Engineer: The target is a DUF1697 domain-containing protein from a Verrucomicrobiota bacterium: MSSVVFLRGVNVGGANRCQPAVIAKQLAKFGVINIGAVGTFVVREDVTESAVRNAFAKKLPFKCEIMIVPAPDVIRLASKDPFAQEPSGENITRFVNVLAKRVRTPPALPLSLPSDDDWLLKVIAIQDRFVLGLYRRQMKAISYLGKVEKLLGVPATNRNWNTIEKVVKILATNR

The starting binder is a nanobody: EVQLVESGGGLVQAGGSLRLSCVASGITISTNDLAWYRQPPGNERDWVATIRPSGIFYADSVKGRFTVSRDNAKNTLYLQMNSLEPEDTATYYCWDWDNQIWGQGTLVTVSS

Structure prediction before any mutation:
């Protein structure tokens, strides 16, 4: 089955620099398609997670967490319309954190930071290895993403929900 | 190398205009959710404007004076700043919400 790869910490600040499009080309035998600049890939070929992980690790010029999820899991997550009951608008970013593994004891949700009355970042759901949330488009709000990772105790990598929509579109046309 | 590079900043008198550019390399930004932020001296970065497929949005403090646009052929985001005020003095950054990357910034100084 197809899979989706999310690399942690790629091209963030001055660290872990690479060209994801070049990596995708180098992995053409797996039918790899790069999305964006921070290490999101669709793997179209039916290959094992172990083979995918080894292939990416070999091509990367640094070590990083490699989150690999089955493509059907991403499609199912998006099909549930997980933000349907949430505020929308130009000042809100919908996000997903992809976890390295499931959280054993998830916290009570929703989780609002810094507080319920004055939230800048809100976690609304945790489904399998996906943390779903919203943050207000203020720089201070973005800093709370690290706090969420620390609270959950599992390595995570953040994506704008738009990236997930692009992934799903590619999977729908190339499956 | 993947990067966003701002240019077009400088010194301008109050009431003047500047056009900022943010050129992307190593990625295509044509359908991305992009924003301009600014950081006044000694302060945090503040949101200025957003362009996304669904529309264009502005902070109240710049509405009617600033215009965001995108040239997909040049892989470039623009900020046209008119009727500049001393309060607009800041380093201006472009930001890609899809990829969570910043540009390096371009300084705008508005003298009274």
């Amino acid at each position: 089955m197809s899979s989706v790869v999310f690399l942690r910490g790629v091209n963030v600040g001055g660290a872990n620099r690479c060209q994801p499009a070049v990596i995708a080309k180098q992995l053409a035998k797996f039918g790899v398609i790069n999305i964006g600049a921070v290490g999101t890939f669709v793997v179209r070929e039916d290959v094992t997670e172990s083979a995918v992980r080894n292939a990416f690790a070999k091509k990367l010029p640094f070590k990083c967490e490699i989150m690999i999820v089955p493509a059907p899991d991403v499609i199912r997550l998006a099909s549930k319309d997980p933000f349907a009951q949430e505020p929308s608008g130009e000042n809100i970013t919908r996000f997903v954190n992809v976890l390295a593994k499931r959280v054993r004891t998830p916290p009570a949700l929703p989780l609002s930071l810094p507080s319920d009355d004055d939230w800048l970042l809100k976690v609304i759901a945790i489904q399998d290895r996906f943390v779903l949330g919203l943050y207000r488009r203020q720089m201070k709000a973005i800093s709370y993403l690290g706090k969420v990772e620390k609270l959950l105790g599992v390595p995570a990598t953040n994506r704008n929900w738009n990236t997930i929509e692009k992934v799903v579109k590619i999977l729908a046309t190339n499956r | 190398e993947v990067q966003l590079v701002e240019s077009g900043g400088g010194l301008v008198q109050a009431g003047g205009s500047l056009r900022l550019s943010c050129v992307a390399s190593g990625i295509t930004i044509s359908t991305n959710d992009l924003a301009w932020y600014r950081q006044p001296p000694g302060n945090e970065r503040d949101w200025v404007a957003t362009i996304r497929p669904s529309g264009i949005f502005y902070a109240d403090s710049v509405k009617g004076r600033f215009t965001v646009s995108r040239d997909n052929a040049k892989n470039t985001l623009y900020l046209q700043m008119n009727s500049l005020e001393p309060e607009d003095t800041a380093t201006y950054y472009c930001w890609d919400w899809d990829n969570q990357i910043w540009g390096q910034g371009t300084l705008v100084t508005v003298s009274s």

Which part of the target matters here?

Analyst: The site spans the target's strand residues T93, Y135, N158 and N160, helix residues M139, N162, T163 and K166, and loop residues V12, Q19, G36, A37, V38, G89, E90, N91 and R137. Numbering is sequential along each chain, with no antibody scheme. All structures and binding effects here are computed, and experiments might disagree.

Engineer: The first step swaps I27D in the binder's CDR1. What does I27 touch, and what happens?

Analyst: Its contacts are unknown, because the model cannot place the starting nanobody reliably. The swap ranks lower. The variant has no dependable placement either, so contacts offer no explanation, and the start remains the working design.

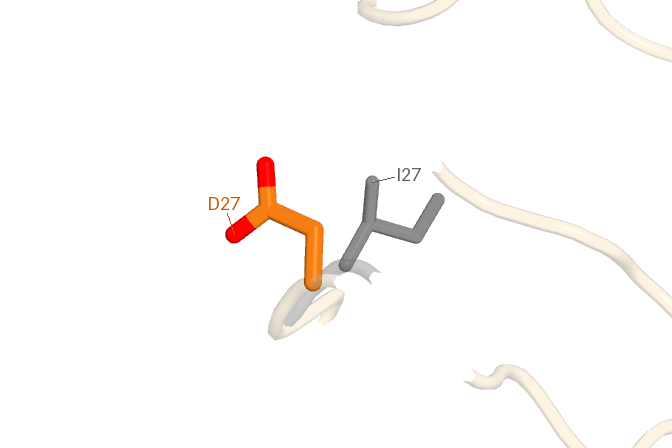
I27D, with the old binder laid onto the new pose and the old side chain gray, the new one orange and target residues blue, though none is near enough to draw here. Here and below, any dashes link polar atoms that lie close in one sampled model; some don't hold up in repeat predictions, and the text doesn't count them.

Engineer: What about R52K in CDR2?

Analyst: R52 has no known partner in the starting design. Lysine is predicted to be tolerated, with no gain. It preserves the positive charge and leaves the placement uncertain, so R52 stays.

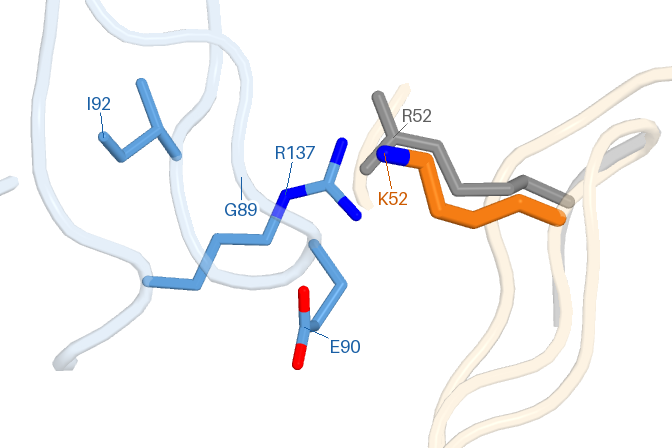
R52K, with target residues G89, E90, I92 and R137.

Engineer: And F57P, also in CDR2?

Analyst: The contacts of F57 are likewise unresolved. The variant ranks about level and is not kept. Proline removes a ring-shaped aromatic surface and constrains the backbone, yet no clear binding mode emerges.

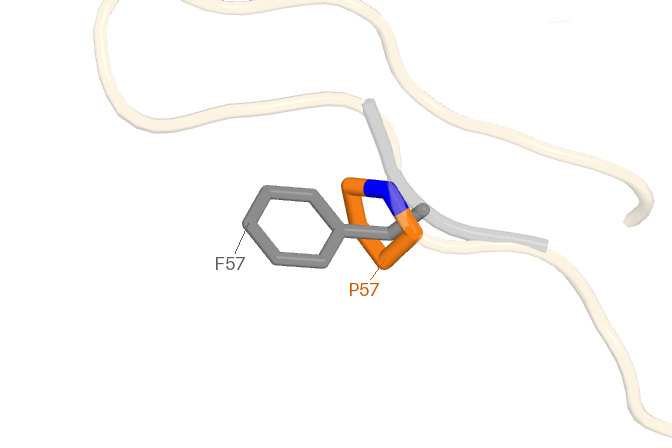
F57P, with the old binder laid onto the new pose and no target residue close enough to draw.

Engineer: Next come D98N and Q100E together in CDR3.

Analyst: Neither old residue has an assignable contact. The pair makes a poorer predicted binder and is dropped. It moves a negative charge along the loop, but the placement stays unsettled and this step cannot separate the swaps.

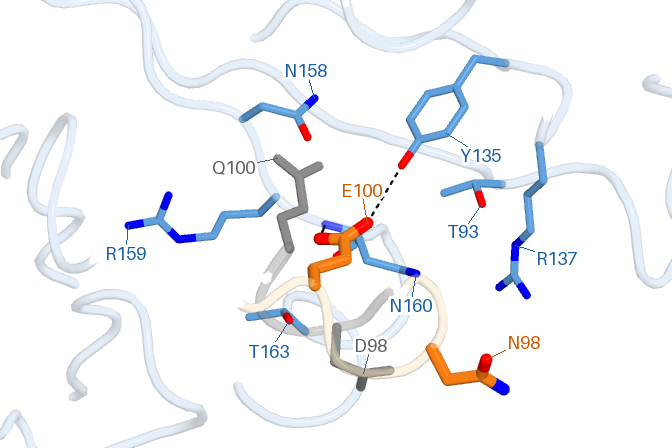
D98N and Q100E, with target residues including R137, N158, N160 and T163.

Engineer: How does D33R in CDR1 fare?

Analyst: What D33 touches is uncertain, and reversing its charge is predicted to be damaging. Arginine's size or charge could be responsible, though there is no trustworthy interface to check. D33 stays.

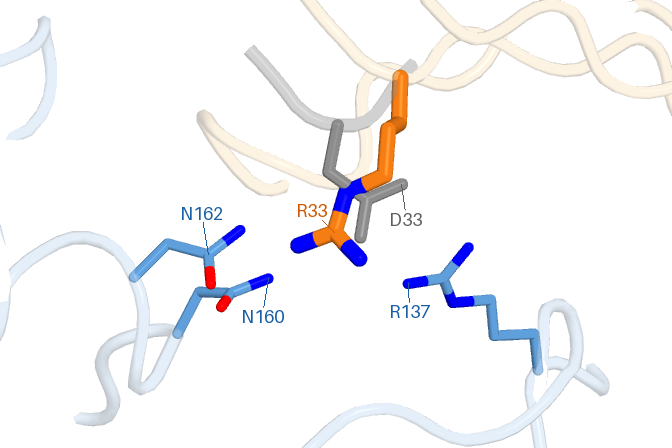
D33R, with target residues R137, N160 and N162.

Engineer: What does Q100E do alone?

Analyst: Q100 still has no defined partner. The variant is less likely to bind, by the model, and is discarded. No reliable contacts explain this, but the glutamate is unfavorable even without D98N.

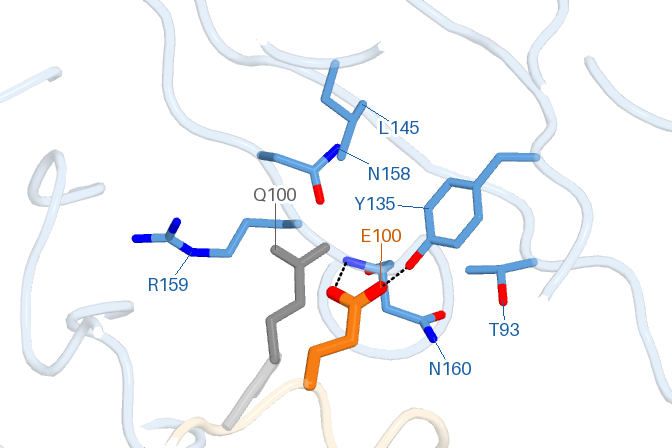
Q100E, with target residues including Y135, N158, R159 and N160.

Engineer: Then D98W in CDR3?

Analyst: The surroundings of D98 are undetermined, and the swap ranks lower. A small acid becomes a bulky aromatic, but with the nanobody still unplaced, the cause is open. The working design is unchanged.

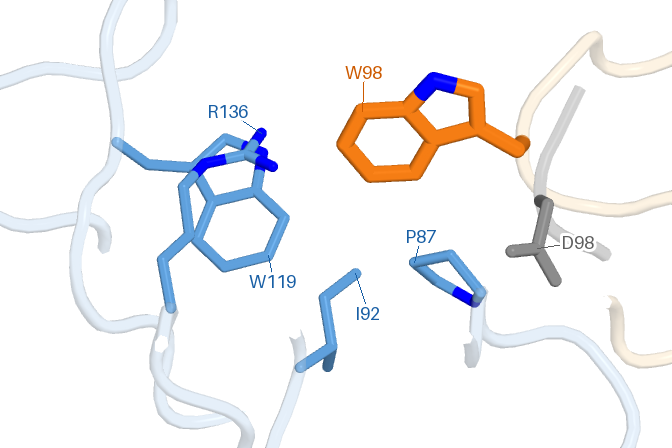
D98W, with the old binder laid onto the new pose and target residues P87, I92, W119 and R136.

Engineer: What about its neighbor, W97Y?

Analyst: W97 has no contacts I can trust. The variant is a far better predicted binder and becomes the working design. The nanobody now settles into a definite position, with Y97 resting against the target's T93, Y135, R137 and N160 and hydrogen bonding to R137. A smaller ring with a hydroxyl tip probably fits this polar patch better than tryptophan does.

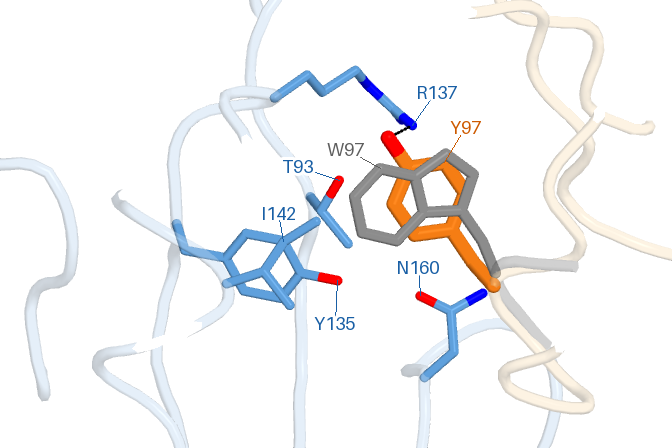
W97Y, with target residues T93, Y135, R137, I142 and N160.

Engineer: Suppose Q100E is made with Y97 in place.

Analyst: Here Q100 hydrogen bonds to the backbone of the target's N158. The swap is expected to reduce affinity sharply and is rejected. The defined placement is lost. Glutamine's amide can donate a hydrogen bond and a carboxylate cannot, which may be why such similar shapes behave so differently.

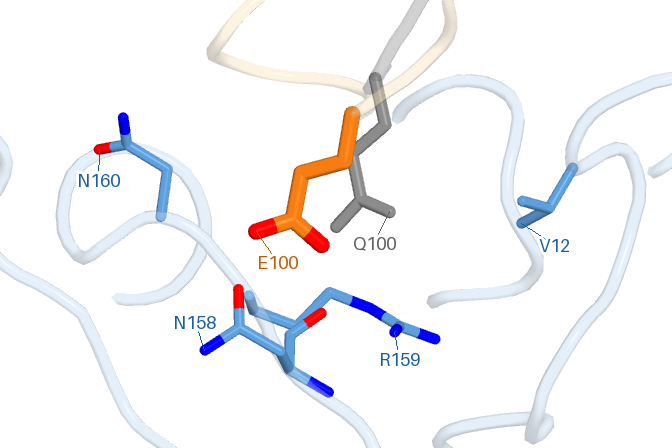
Q100E, with target residues V12, N158, R159 and N160.

Engineer: The next step combines N32H in CDR1 with F57N in CDR2.

Analyst: N32 hydrogen bonds to the target's K166, and F57 lies against the target's E90. The pair ranks far lower and is not carried forward. The model can no longer position the binder with confidence. Histidine may fail to reproduce asparagine's bond, but neither swap can be blamed alone.

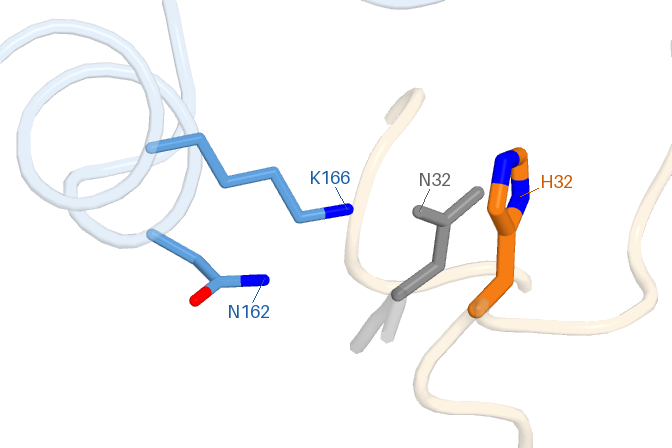
N32H, with target residues N162 and K166.

Engineer: And N99D with Q100K in CDR3?

Analyst: N99 sits against the target's G36 and A37 and bonds to the A37 backbone, while Q100 bonds to the target's N158 backbone. Together the swaps are predicted to be advantageous, and both join the working design. D99 retains the asparagine's contacts. K100 hydrogen bonds to N158 and lies along the target's V12, V38 and N158. Lysine plausibly adds nonpolar contact while remaining a donor, though the credit belongs to the pair.

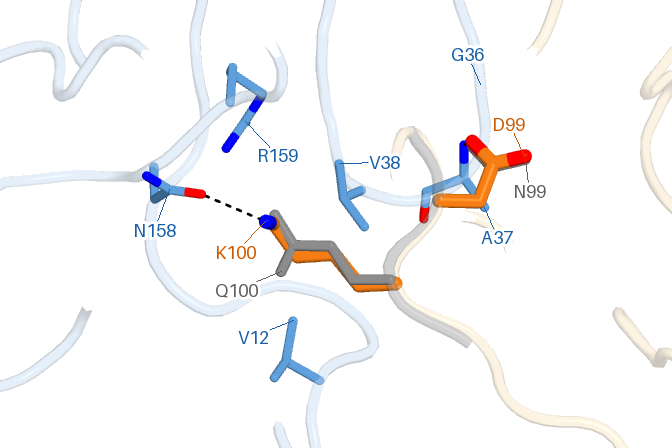
N99D and Q100K, with target residues V12, G36, A37, V38, N158 and R159.

Engineer: What happens with R52E in CDR2?

Analyst: R52 hydrogen bonds to the backbone of the target's I92 and sits near the target's R94 and R137, which share its charge. The swap is expected to enhance affinity and is kept. E52 forms a salt bridge with R137. Replacing repulsion with attraction is the likely reason, consistent with the earlier, still positive lysine bringing no gain. The benefit comes even though the binder's D33 loses its salt bridge to R137, and Y97 stops leaning on the target's Y135 and R137.

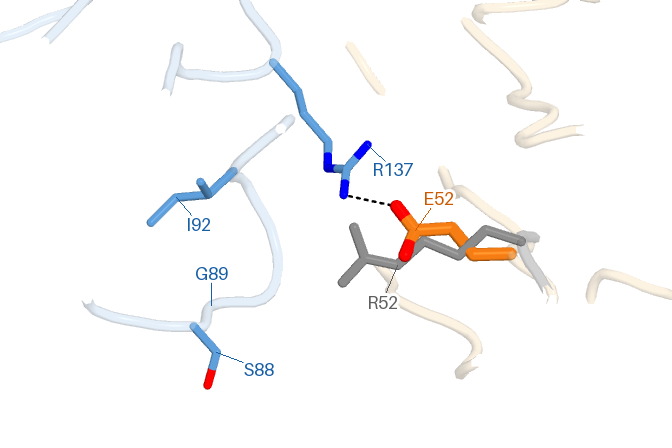
R52E, with target residues S88, G89, I92 and R137.

Engineer: How about Y58W, further along CDR2?

Analyst: Y58 only grazes the target's E90. The ranking is essentially unchanged, so tyrosine stays. W58 hydrogen bonds to E90 through its own backbone, which suggests the larger ring adds little.

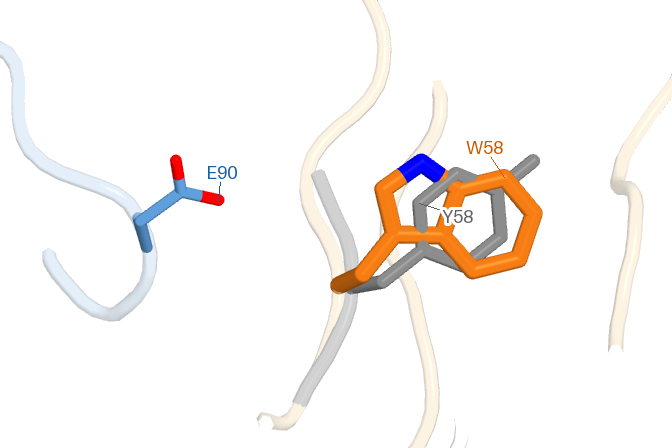
Y58W, with target residue E90.

Engineer: And D33S in CDR1?

Analyst: D33 hydrogen bonds to the target's N160 and touches N162. Serine is predicted to be tolerated but is not adopted. It keeps the N160 bond, while the binder's P53 picks up contact with N162. A short polar side chain seems sufficient, which also fits arginine's poor result in the starting design.

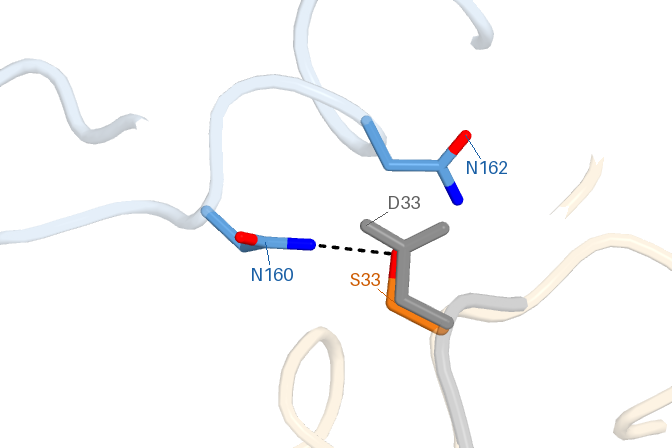
D33S, with target residues N160 and N162.

Engineer: What about F57D in CDR2 together with K100E in CDR3?

Analyst: F57 rests on the target's E90, while K100 touches the target's V38 and bonds to N158. This variant is less likely to bind, by the model, and is set aside. D57 contacts the target's G89 and E90 and gains a salt bridge to R137, but the binder's T50 loses its hydrogen bond to that arginine. E100 still touches V38 but makes no bond to N158. Earlier steps make the glutamate a suspect, although this one does not isolate it.

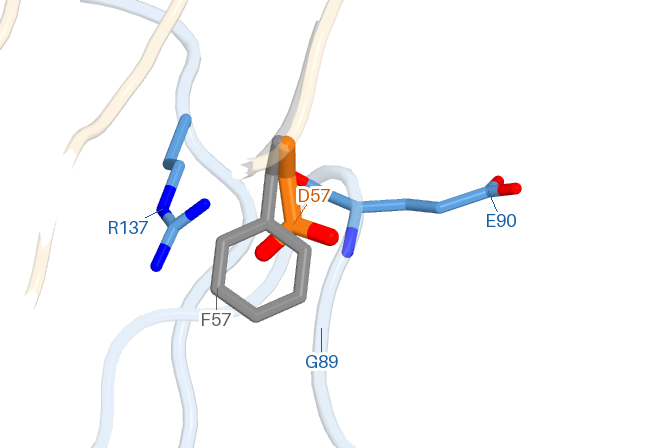
F57D, with target residues G89, E90 and R137.

Engineer: What does F57H do by itself?

Analyst: F57 again starts against the target's E90. The variant is about as good a predicted binder, and the working design stands. H57 keeps the E90 contact. The binder's Y97 regains contact with the target's R137 as T50 loses its bond there, changes that may offset each other.

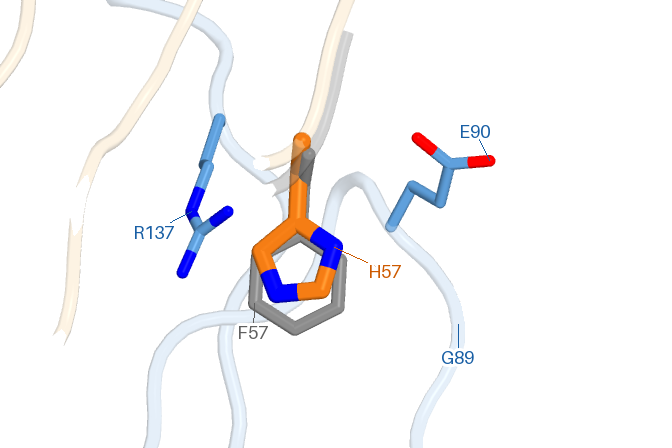
F57H, with target residues G89, E90 and R137.

Engineer: And F57S?

Analyst: This removes the ring that lies on the target's E90. It ranks about the same, so F57 remains. S57 touches E90 and hydrogen bonds to its backbone and to the target's R137, and the binder's Y97 again meets R137. The polar bonds may only compensate for the lost ring, so added contacts need not mean a better design.

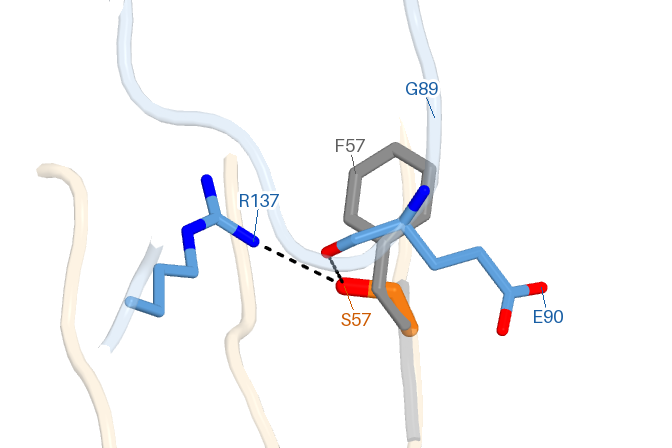
F57S, with target residues G89, E90 and R137.

Engineer: What about T31N in CDR1?

Analyst: T31 uses its backbone to hydrogen bond to the target's N162. The swap is predicted to be neutral and is not kept. N31 makes the same bond, probably because that bond depends little on the side chain.

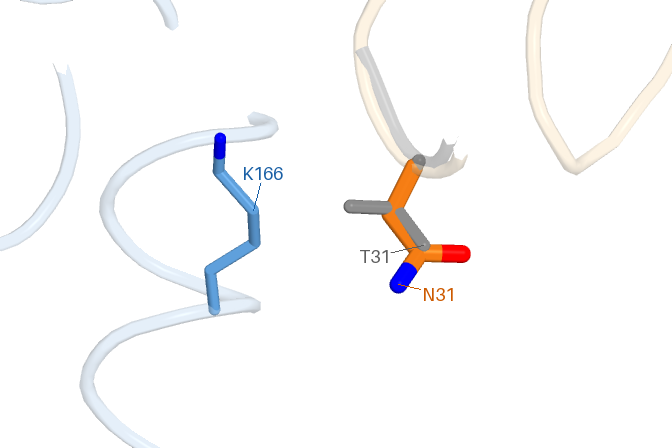
T31N, with target residue K166.

Engineer: Which design comes out best overall?

Analyst: The one carrying R52E, W97Y, N99D and Q100K, which ranks far higher than the start and has a confidently predicted interface: EVQLVESGGGLVQAGGSLRLSCVASGITISTNDLAWYRQPPGNERDWVATIEPSGIFYADSVKGRFTVSRDNAKNTLYLQMNSLEPEDTATYYCWDYDDKIWGQGTLVTVSS

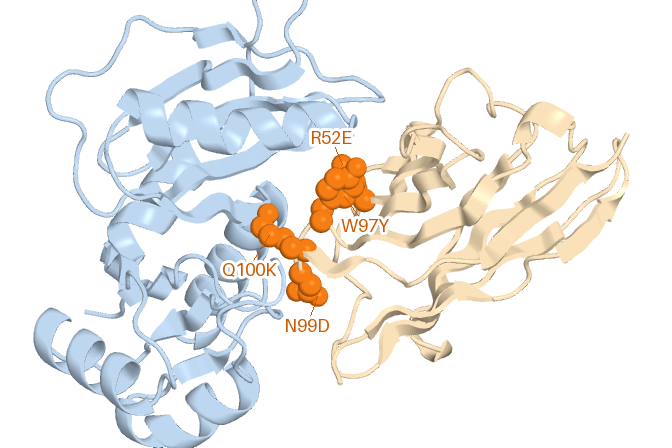
The whole final complex, with the target pale blue, the binder pale orange and side chains that differ from the start as orange spheres.

Engineer: So what does this target want from a binder?

Analyst: The predictions favor a largely polar CDR3. Tyrosine at 97, against the target's T93 and N160, gives the largest gain. D98 hydrogen bonds to the target's N160, N162 and T163. D99 and K100 are favored as a pair, the aspartate meeting the target's G36 and A37, and the lysine reaching V38 and N158.

In CDR2 they favor an acid at 52 facing the target's R137, supported by a hydrogen bond from T50. In CDR1, N32 bonds to the target's K166, and a short polar residue at 33 reaches N160. The framework also takes part, though no swap tests it: Y37, R45 and W102 gather around the target's M139, W47 lies against its E90, N91 and R137, and K63 forms a salt bridge with E90.

The model leaves some freedom in the binder, accepting asparagine at 31, histidine or serine at 57, and tryptophan at 58. It argues against glutamate at 100, tryptophan at 97, a positive charge at 52, and N32H combined with F57N. Arginine at 33, tryptophan at 98 and aspartate at 27 are also disfavored, though that evidence comes only from designs the model cannot place reliably.